# Mutating an antibody interface with the toxin ParE1/3/4

## The starting design

The starting design was an antibody Fv that sat against a largely helical face of the toxin ParE1/3/4, from Alphaproteobacteria. All structures and outcomes described here were computed, with effects on binding assessed from models of the complex and never measured.

Target: MKLRYSRGALADLEEIFSYIARDNPRAAARLVERIERVSSLIADQPYIGMVTRNARVRRFPIGNYLIVYEIDVDEVIIQYVRHGARRRPWEGER

Starting design: VH: EVQLVESGGGLVQPGGSLRLSCAASGFKYIFHYDHWVRQAPGKGLEWVASIIPIFGRTSYADSVKGRFTISADTSKNTAYLQMNSLRAEDTAVYYCAREPFSGNIYWGQGTLVTVSS VL: DIQMTQSPSSLSASVGDRVTITCRASQSIDNYLAWYQQKPGKAPKLLIYSASSLASGVPSRFSGSRSGTDFTLTISSLQPEDFATYYCQQDYSFSFTFGQGTKVEIK

Computed backbone of the complex, before any changes:
């Protein structure tokens, strides 16, 4: 399937990159590249992730992060990339 | 195959402006750096500026800060260097380079900028 | 910005010689150092990344090493095609600075 990143997913990846890059820019780049590789795998095998209450939305863990993605017609949309232990129901409160 | 093609070099008077372009083809990574590196005649390599296009994150050498602006258009797979307030010491061959977050770096063949009265 | 001090500025050597070029960082950069080769009129070519890892397609006579903030490029047996200028570059910070270069001349 075609792979796309939402604006929210790109913002999440920028935040993750910037946090790690304060101390180690190359480690930040390696993590983002690993997330990109896994996202490509998800696009090849869209139903590999854990189901959610939304039939079109699935989750896939990678290290301490959780890729939340949507399966739409001919594409996989990466919606969020979040730290797995710190997700909040309403997302976006500080 | 990955190709980088620079354009926009030429002769300009001191205080003038030029915009360099670096068009990439065959490059498939969305997470990458674009760099501009210059080399004055008979001199060494000097890093000028870098951008991570998808994040819009930029960095500049002190020698060009405030005068040069790096940008990118991801839809055109192209990076730009806007050079303002040009000085004689900016005379150089300007190379673009592109590297994915993991993998090989790719280089263009360079474009000459000459700043002279 | 992190300064990279490279030495010598030039050297002459014969085919078959072992050549050593050094580069010192003004602060700790871990192993985030690259070595480039440049021939006249050409773009730089990556030889070594991460201080000691050989780039794809680069002959095994090239090697890199680190001791603290000192980095070394070694050519174990110099070949005629190795006459060039060599640059180190730090890629620890988002300001990718180069050393001054070392010109290697073949007798």
């Amino acid at each position: 399937m075609k792979l796309r990143y939402s604006r929210g997913a790109l913002a999440d990846l920028e935040e993750i990159f910037s946090y790690i890059a304060r101390d180690n820019p190359r480690a930040a780049a390696r993590l983002v590249e690993r997330i990109e590789r896994v996202s490509s795998l998800i696009a090849d095998q869209p139903y590999i992730g854990m189901v959610t209450r939304n039939a079109r939305v699935r989750r896939f863990p990678i290290g301490n992060y959780l890729i939340v993605y949507e399966i739409d017609v001919d594409e996989v949309i990466i919606q969020y990339v979040r730290h797995g232990a710190r997700r909040r129901p309403w997302e976006g409160e500080r | 195959e990955v190709q980088l093609v620079e354009s926009g070099g030429g002769l300009v008077q001191p205080g003038g402006s030029l915009r360099l372009s670096c068009a990439a083809s065959g490059f498939k990574y969305i997470f990458h750096y674009d760099h501009w590196v210059r080399q004055a005649p008979g001199k060494g390599l000097e890093w000028v500026a870098s951008i991570i296009p998808i994040f819009g994150r930029t960095s500049y050498a002190d020698s060009v800060k405030g005068r040069f602006t790096i940008s990118a258009d991801t839809s055109k797979n192209t990076a730009y260097l806007q050079m303002n307030s040009l000085r004689a010491e900016d005379t150089a061959v300007y190379y673009c380079a592109r590297e994915p977050f993991s993998g090989n770096i790719y280089w263009g063949q360079g474009t000459l900028v000459t700043v002279s009265s | 910005d992190i300064q990279m001090t490279q030495s010598p500025s030039s050297l002459s050597a014969s085919v078959g010689d072992r050549v050593t070029i050094t580069c010192r960082a003004s602060q700790s950069i871990d192993n985030y150092l690259a070595w480039y080769q440049q021939k006249p009129g050409k773009a730089p070519k990556l030889l070594i990344y991460s201080a000691s890892s050989l780039a794809s397609g680069v002959p095994s006579r090239f090697s890199g090493s680190r001791s603290g903030t000192d980095f070394t490029l070694t050519i174990s047996s110099l070949q005629p095609e190795d006459f060039a200028t060599y640059y180190c570059q730090q890629d620890y910070s988002f300001s990718f600075t180069f050393g001054q270069g070392t010109k290697v001349e073949i007798k």

Antibody residues carry the prefix H: (heavy chain) or L: (light chain), and target residues have none. Numbering is sequential along each chain.

The heavy chain covered a mostly hydrophobic surface. In CDR-H1, H:I30 rested on Y5, while H:F31 lay among Y5, L10, L13, V32 and E36. In CDR-H2, H:I52 met F17, H:I54 met L10, and H:F55 spanned L13, E14 and F17. H:R57 leaned on F17 and hydrogen-bonded to S18. From CDR-H3, H:F101 contacted F17, A29, V32 and E33, with H:S102 also against E33.

A more polar region surrounded R26, which formed salt bridges with H:E99 and L:D91. L:Y32 lay against this arginine and hydrogen-bonded to R30.

## The hydrophobic face and the R26 region

Candidate 1 combined H:Y29H with H:F31Y and came out far behind the starting design in the prediction. It could not be placed reliably on the target. H:Y29 had only grazed E36, whereas H:F31 had sat among largely nonpolar side chains, where an added hydroxyl might lack room or a partner. The two effects could not be separated, and the starting design remained the working design.

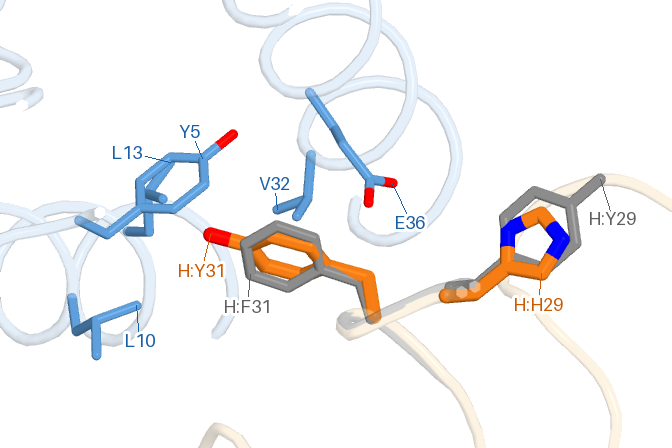
H:F31Y and H:Y29H are overlaid on the earlier pose, with old side chains gray, new ones orange, and target residues Y5, L10, L13, V32 and E36 blue. These views use one predicted model apiece and draw its polar contacts as dashes; the discussion ignores those that don't recur across predictions.

Candidate 2, with H:I52V and L:D91E, was computed to be about neutral. The smaller H:V52 still reached F17, and H:E91 kept the packing and salt bridge with R26 but lost the aspartate's backbone hydrogen bond. Elsewhere, H:Y33 gained a hydrogen bond to the P25 backbone, while H:R57 came off F17. These exchanges apparently balanced, and neither mutation was kept.

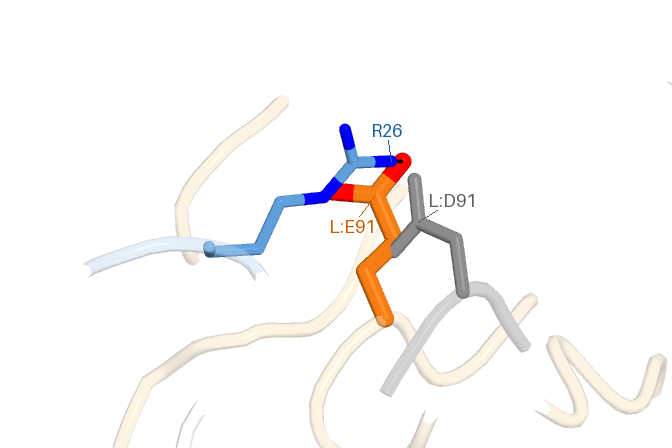
L:D91E is shown beside target residue R26.

For candidate 3, H:Y29V with H:F55Y, the predicted effect was strongly negative. No dependable arrangement of the complex emerged. H:F55 had fitted against L13, E14 and F17, where a hydroxyl could be costly to bury, although the valine might also have disturbed CDR-H1. The pair was discarded.

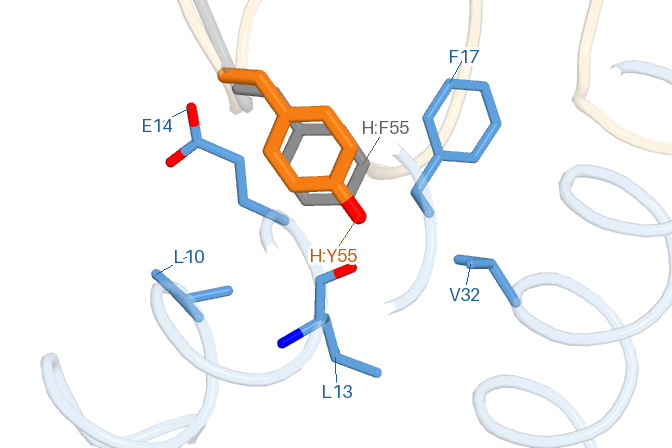
H:F55Y is shown with target residues L10, L13, E14, F17 and V32.

H:F31R and H:Y33A made candidate 4 a far poorer predicted binder, and it was dropped. Its placement was uncertain. Arginine brought a charge to a position that had faced L10, L13 and V32, while alanine removed a ring that had lightly touched F17, P25, R26 and A29. Either change could have undermined the fit.

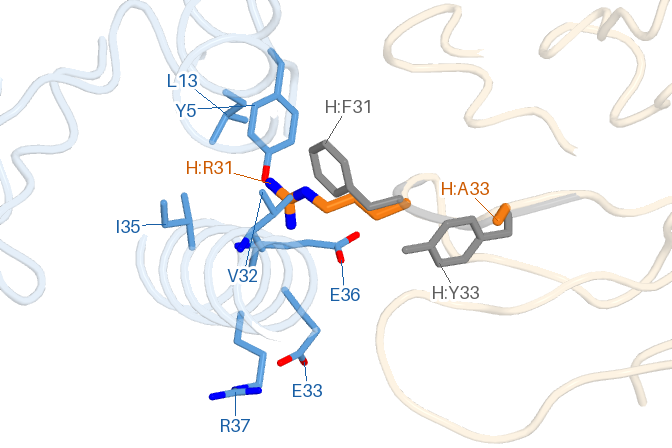
H:F31R and H:Y33A are laid onto the earlier pose near target residues including Y5, L13, V32 and E36.

Candidate 5 carried H:F31G and L:Y32F and was computed to be highly unfavorable, so the working design stood. The model settled on no clear binding mode. Glycine removed the entire ring from the hydrophobic patch and probably loosened the loop, while phenylalanine lacked the hydroxyl that L:Y32 could offer R30.

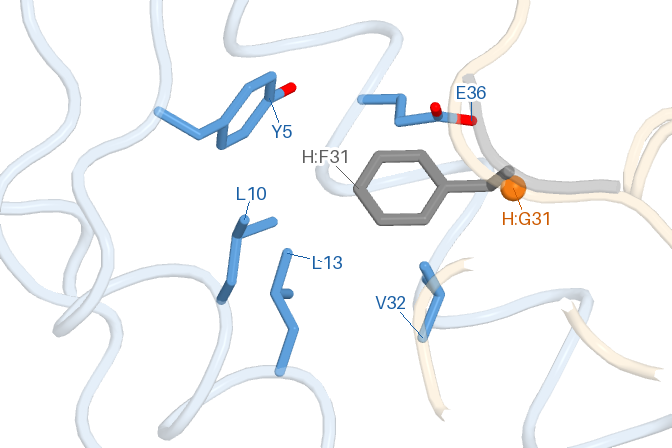
H:F31G is shown amid target residues Y5, L10, L13, V32 and E36.

Candidate 6 paired H:I30V with H:F55Y and fell far behind in the prediction. It had no trustworthy pose and was set aside. Valine shortened the side chain that had rested on Y5, but H:F55Y had now fared badly with two different partners, which cast more suspicion on its hydroxyl.

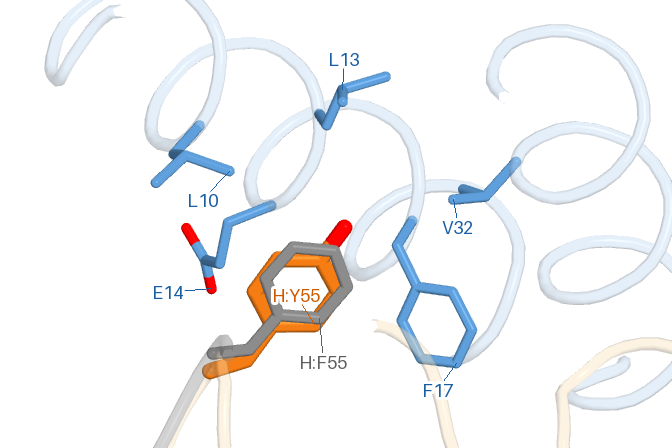
Target residues L10, L13, E14, F17 and V32 are drawn around H:F55Y.

In candidate 7, H:I30L and L:Y92W left predicted binding essentially unchanged. Leucine preserved the contact with Y5, as might be expected of an isomer of isoleucine. L:Y92 had only brushed D23 and P25, and the larger tryptophan settled against N24. That new contact brought no evident net benefit, and the pair was not adopted.

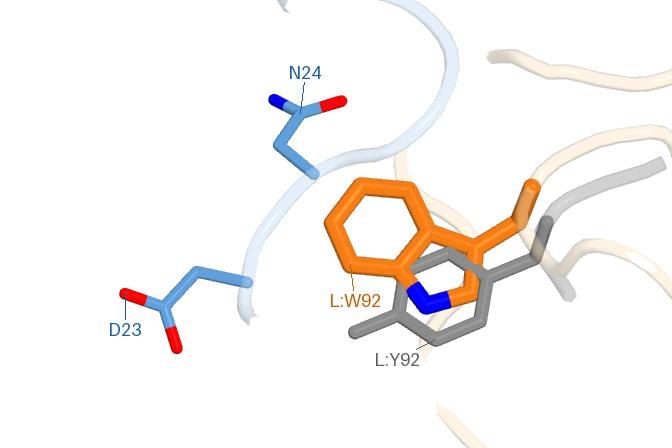
L:Y92W is shown next to target residues D23 and N24.

The predicted effect of H:F55R with H:R57V, candidate 8, was sharply negative. The complex could not be modelled with confidence. A flexible, charged side chain replaced the ring against L13 and F17, while valine could not reproduce the hydrogen bond from H:R57 to S18. Both plausibly weakened the hold of CDR-H2, and neither was retained.

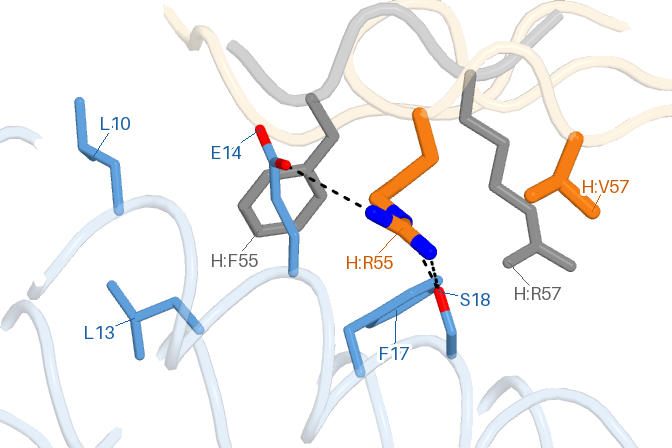
H:F55R and H:R57V are shown along target residues L10, L13, E14, F17 and S18.

Candidate 9, bearing H:F31H and L:D91Y, was a much poorer predicted binder and was rejected. Its orientation on the target was unresolved. Histidine offered the hydrophobic patch a smaller, more polar ring, and tyrosine removed a charge that had paired with R26. This candidate alone could not show which mattered more.

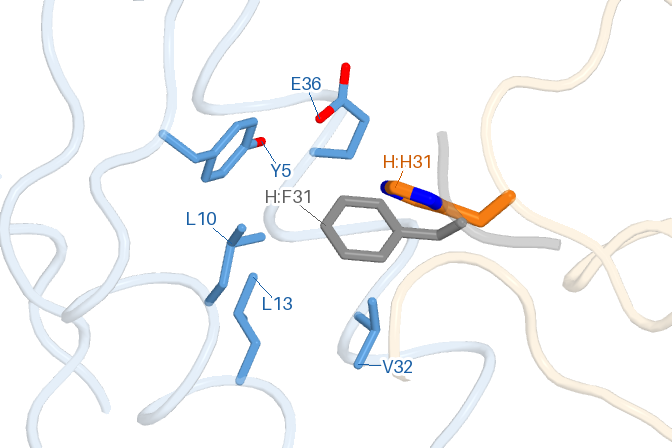
H:F31H is shown with target residues Y5, L10, L13, V32 and E36.

With H:I52P and L:Y92W, candidate 10 came out far behind in the prediction. It yielded no reliable pose and went no further. Because L:Y92W had been tolerated in candidate 7, proline was the likelier cause. It restricts the backbone and lacks an amide hydrogen, so it may have distorted CDR-H2 beside F17.

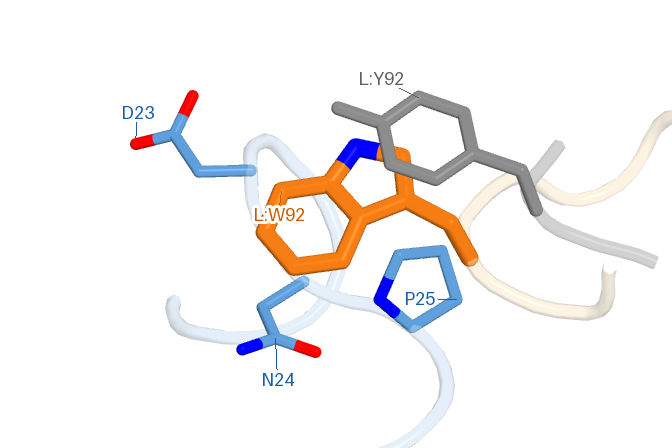
L:Y92W is shown near target residues D23, N24 and P25.

Candidate 11 introduced H:F55N and L:Y32R, a pair computed to be very unfavorable. No convincing complex was found. Asparagine was probably too small and polar to cover L13 and F17, and the new arginine may have been repelled by R26 and R30. The working design was still the starting sequence.

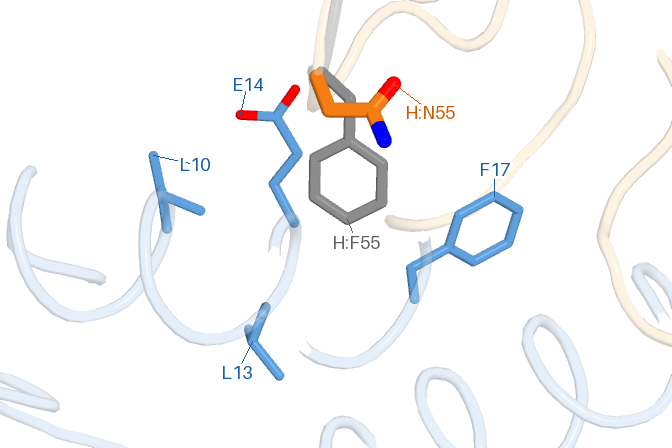
H:F55N is overlaid on the earlier pose beside target residues L10, L13, E14 and F17.

## CDR-H3 and CDR-L3 near E33 and R26

Candidate 12 combined H:S102G with L:F96W and came out far ahead in the prediction. H:S102 had lain against E33, which glycine scarcely reached. L:F96 had grazed R26, and tryptophan made no consistent target contact. The contacts therefore did not explain the gain. Glycine may have eased the conformation of CDR-H3, or tryptophan may have improved packing between the antibody chains. Both mutations entered the working design.

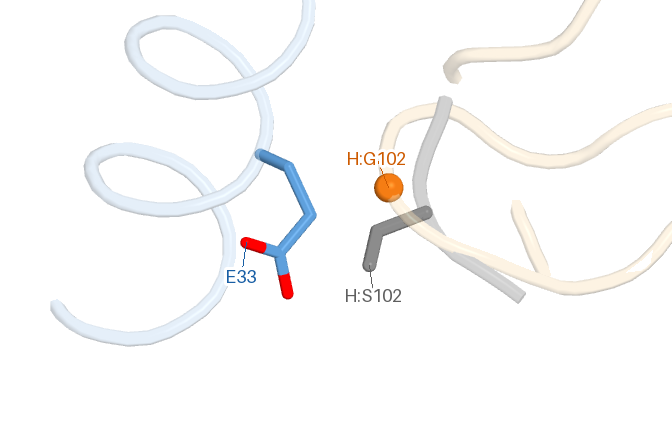
H:S102G is shown beside target residue E33.

Adding H:I54V and L:D91Y made candidate 13 a better predicted binder, and it became the working design. Valine maintained the contact with L10. At L:91, the salt bridge to R26 gave way to a backbone hydrogen bond with the same residue. In addition, H:I30 gained a backbone hydrogen bond to E36, and L:Y92 came to rest against R26, suggesting a small adjustment across the interface. The result also pointed toward H:F31H as the trouble in candidate 9, although the surrounding sequence now differed.

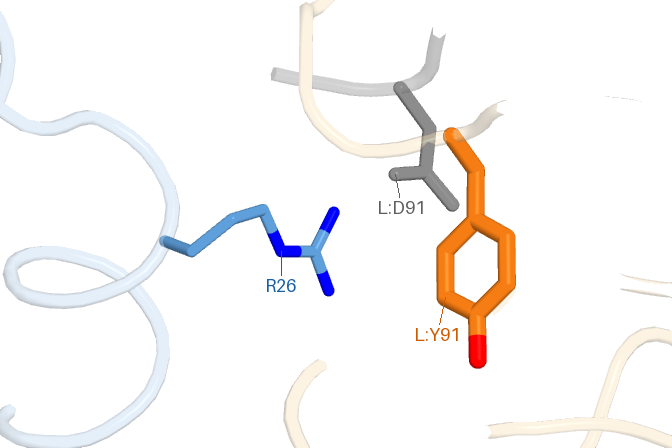
L:D91Y is shown with target residue R26.

For H:G102Q and L:Y92N, candidate 14, the predicted effect was strongly negative, and neither was carried forward. Glutamine restored packing against E33, while asparagine gave up the tyrosine's close contact with R26 and only skimmed it and P25. The lost aromatic surface, the lost backbone freedom of glycine, or both could have been responsible.

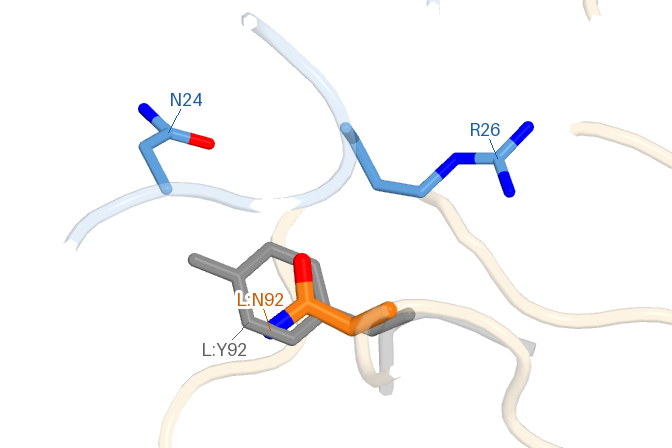
L:Y92N is shown near target residues N24 and R26.

## CDR-H1 and CDR-L1 near E36 and R30

Candidate 15, with H:I30M and L:Y32A, came out about level in the prediction. Methionine kept the Y5 contact and the backbone hydrogen bond to E36, and it also reached L10. Alanine lost the hydrogen bond to R30 and most of the contact with R26. A gain may have offset a loss, or both changes may have mattered little. The working design was unchanged.

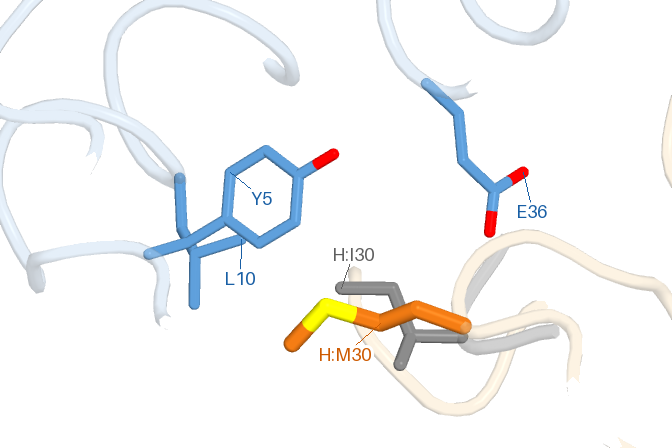
H:I30M is shown with target residues Y5, L10 and E36.

Candidate 16 brought together H:Y29R and H:I30L and was computed to be favorable. Where tyrosine had hardly touched E36, the long, positively charged arginine lay against it and formed a salt bridge. Leucine retained the contacts with Y5 and E36. Since H:I30L had also appeared in the neutral candidate 7, the salt bridge was the likelier source of the gain, though H:Y29R was never tested alone. Both mutations were kept.

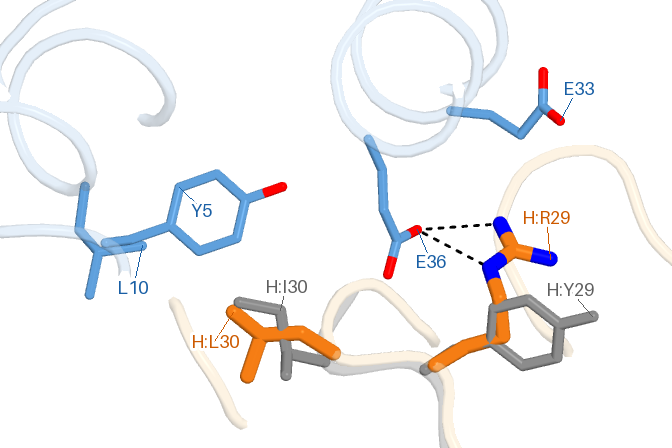
H:I30L and H:Y29R are shown among target residues Y5, L10, E33 and E36.

H:F31W and L:Y32W left candidate 17 a far poorer predicted binder, and it was discarded. H:W31 touched the same residues as the phenylalanine, but H:V54 lost its contact with L10, hinting that the bulkier ring had shifted the fit. L:W32 lay against R26 and R30 without the hydrogen bond to R30. Either substitution could have contributed.

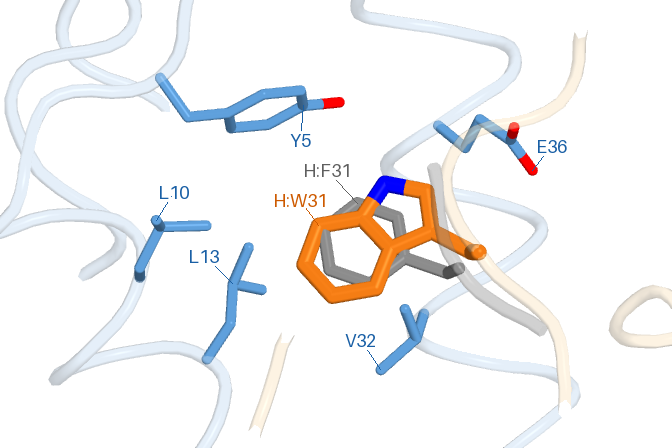
H:F31W is shown amid target residues Y5, L10, L13, V32 and E36.

Candidate 18 paired the reversion H:R29Y with L:Y32T and came out behind in the prediction. The salt bridge to E36 disappeared, and threonine stayed against R26 but made no hydrogen bond to R30. Losing that hydrogen bond had been tolerated in candidate 15, so the missing salt bridge seemed the stronger explanation. The working design was retained.

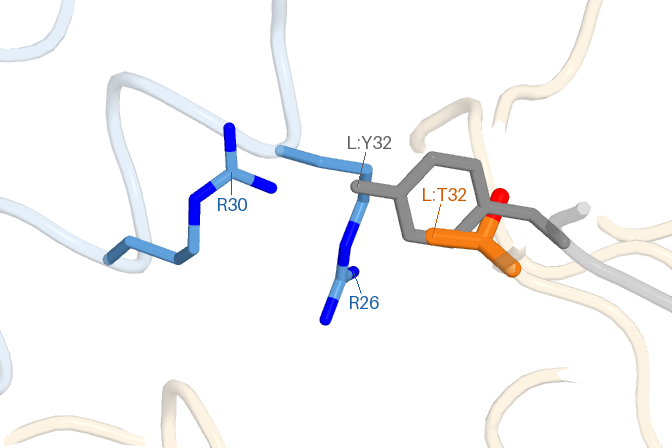
L:Y32T is shown beside target residues R26 and R30.

## The whole interface

The best design overall was candidate 16, which carried H:Y29R, H:I30L, H:I54V, H:S102G, L:D91Y and L:F96W. It was a far better predicted binder than the starting design, and its interface was modelled with confidence.

Final design: VH: EVQLVESGGGLVQPGGSLRLSCAASGFKRLFHYDHWVRQAPGKGLEWVASIIPVFGRTSYADSVKGRFTISADTSKNTAYLQMNSLRAEDTAVYYCAREPFGGNIYWGQGTLVTVSS VL: DIQMTQSPSSLSASVGDRVTITCRASQSIDNYLAWYQQKPGKAPKLLIYSASSLASGVPSRFSGSRSGTDFTLTISSLQPEDFATYYCQQYYSFSWTFGQGTKVEIK

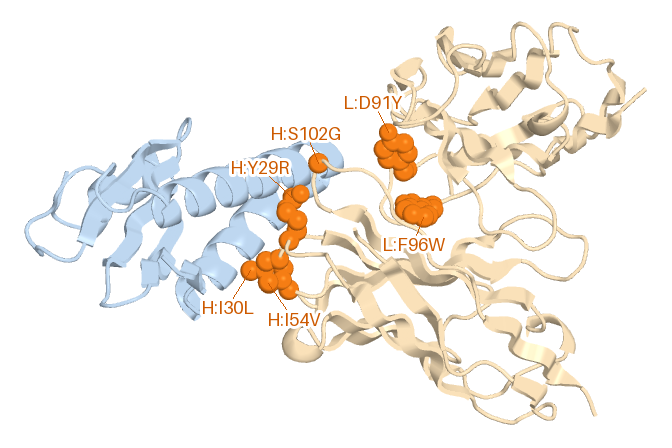
The final complex is shown with the target pale blue, the antibody pale orange, and side chains that differ from the start as orange spheres.

The predictions favored a hydrophobic center built on phenylalanines at H:31, against Y5, L10, L13 and V32, and at H:55, against L13 and F17. Every candidate that replaced either ring fell far behind, even with tyrosine, although each also carried a second mutation. H:F101 on the same face, H:R57 at S18 and H:E99 at R26 also held contacts in the final model, but their individual contributions were untested.

Around this center, aliphatic side chains suited H:30, H:52 and H:54, with some latitude in size. At the edge, the predictions favored arginine at H:29, opposite E36. R26 did not require an acid at L:91, where tyrosine served while H:E99 supplied the salt bridge. Tyrosine remained a reasonable choice at L:32, as did an aromatic ring at L:92. Glycine at H:102 together with tryptophan at L:96 gave the largest predicted gain despite little direct contact.

The changes to avoid, according to the predictions, were added polarity, charge or altered size at H:31 and H:55, and probably proline at H:52 and the pairing of glutamine at H:102 with asparagine at L:92.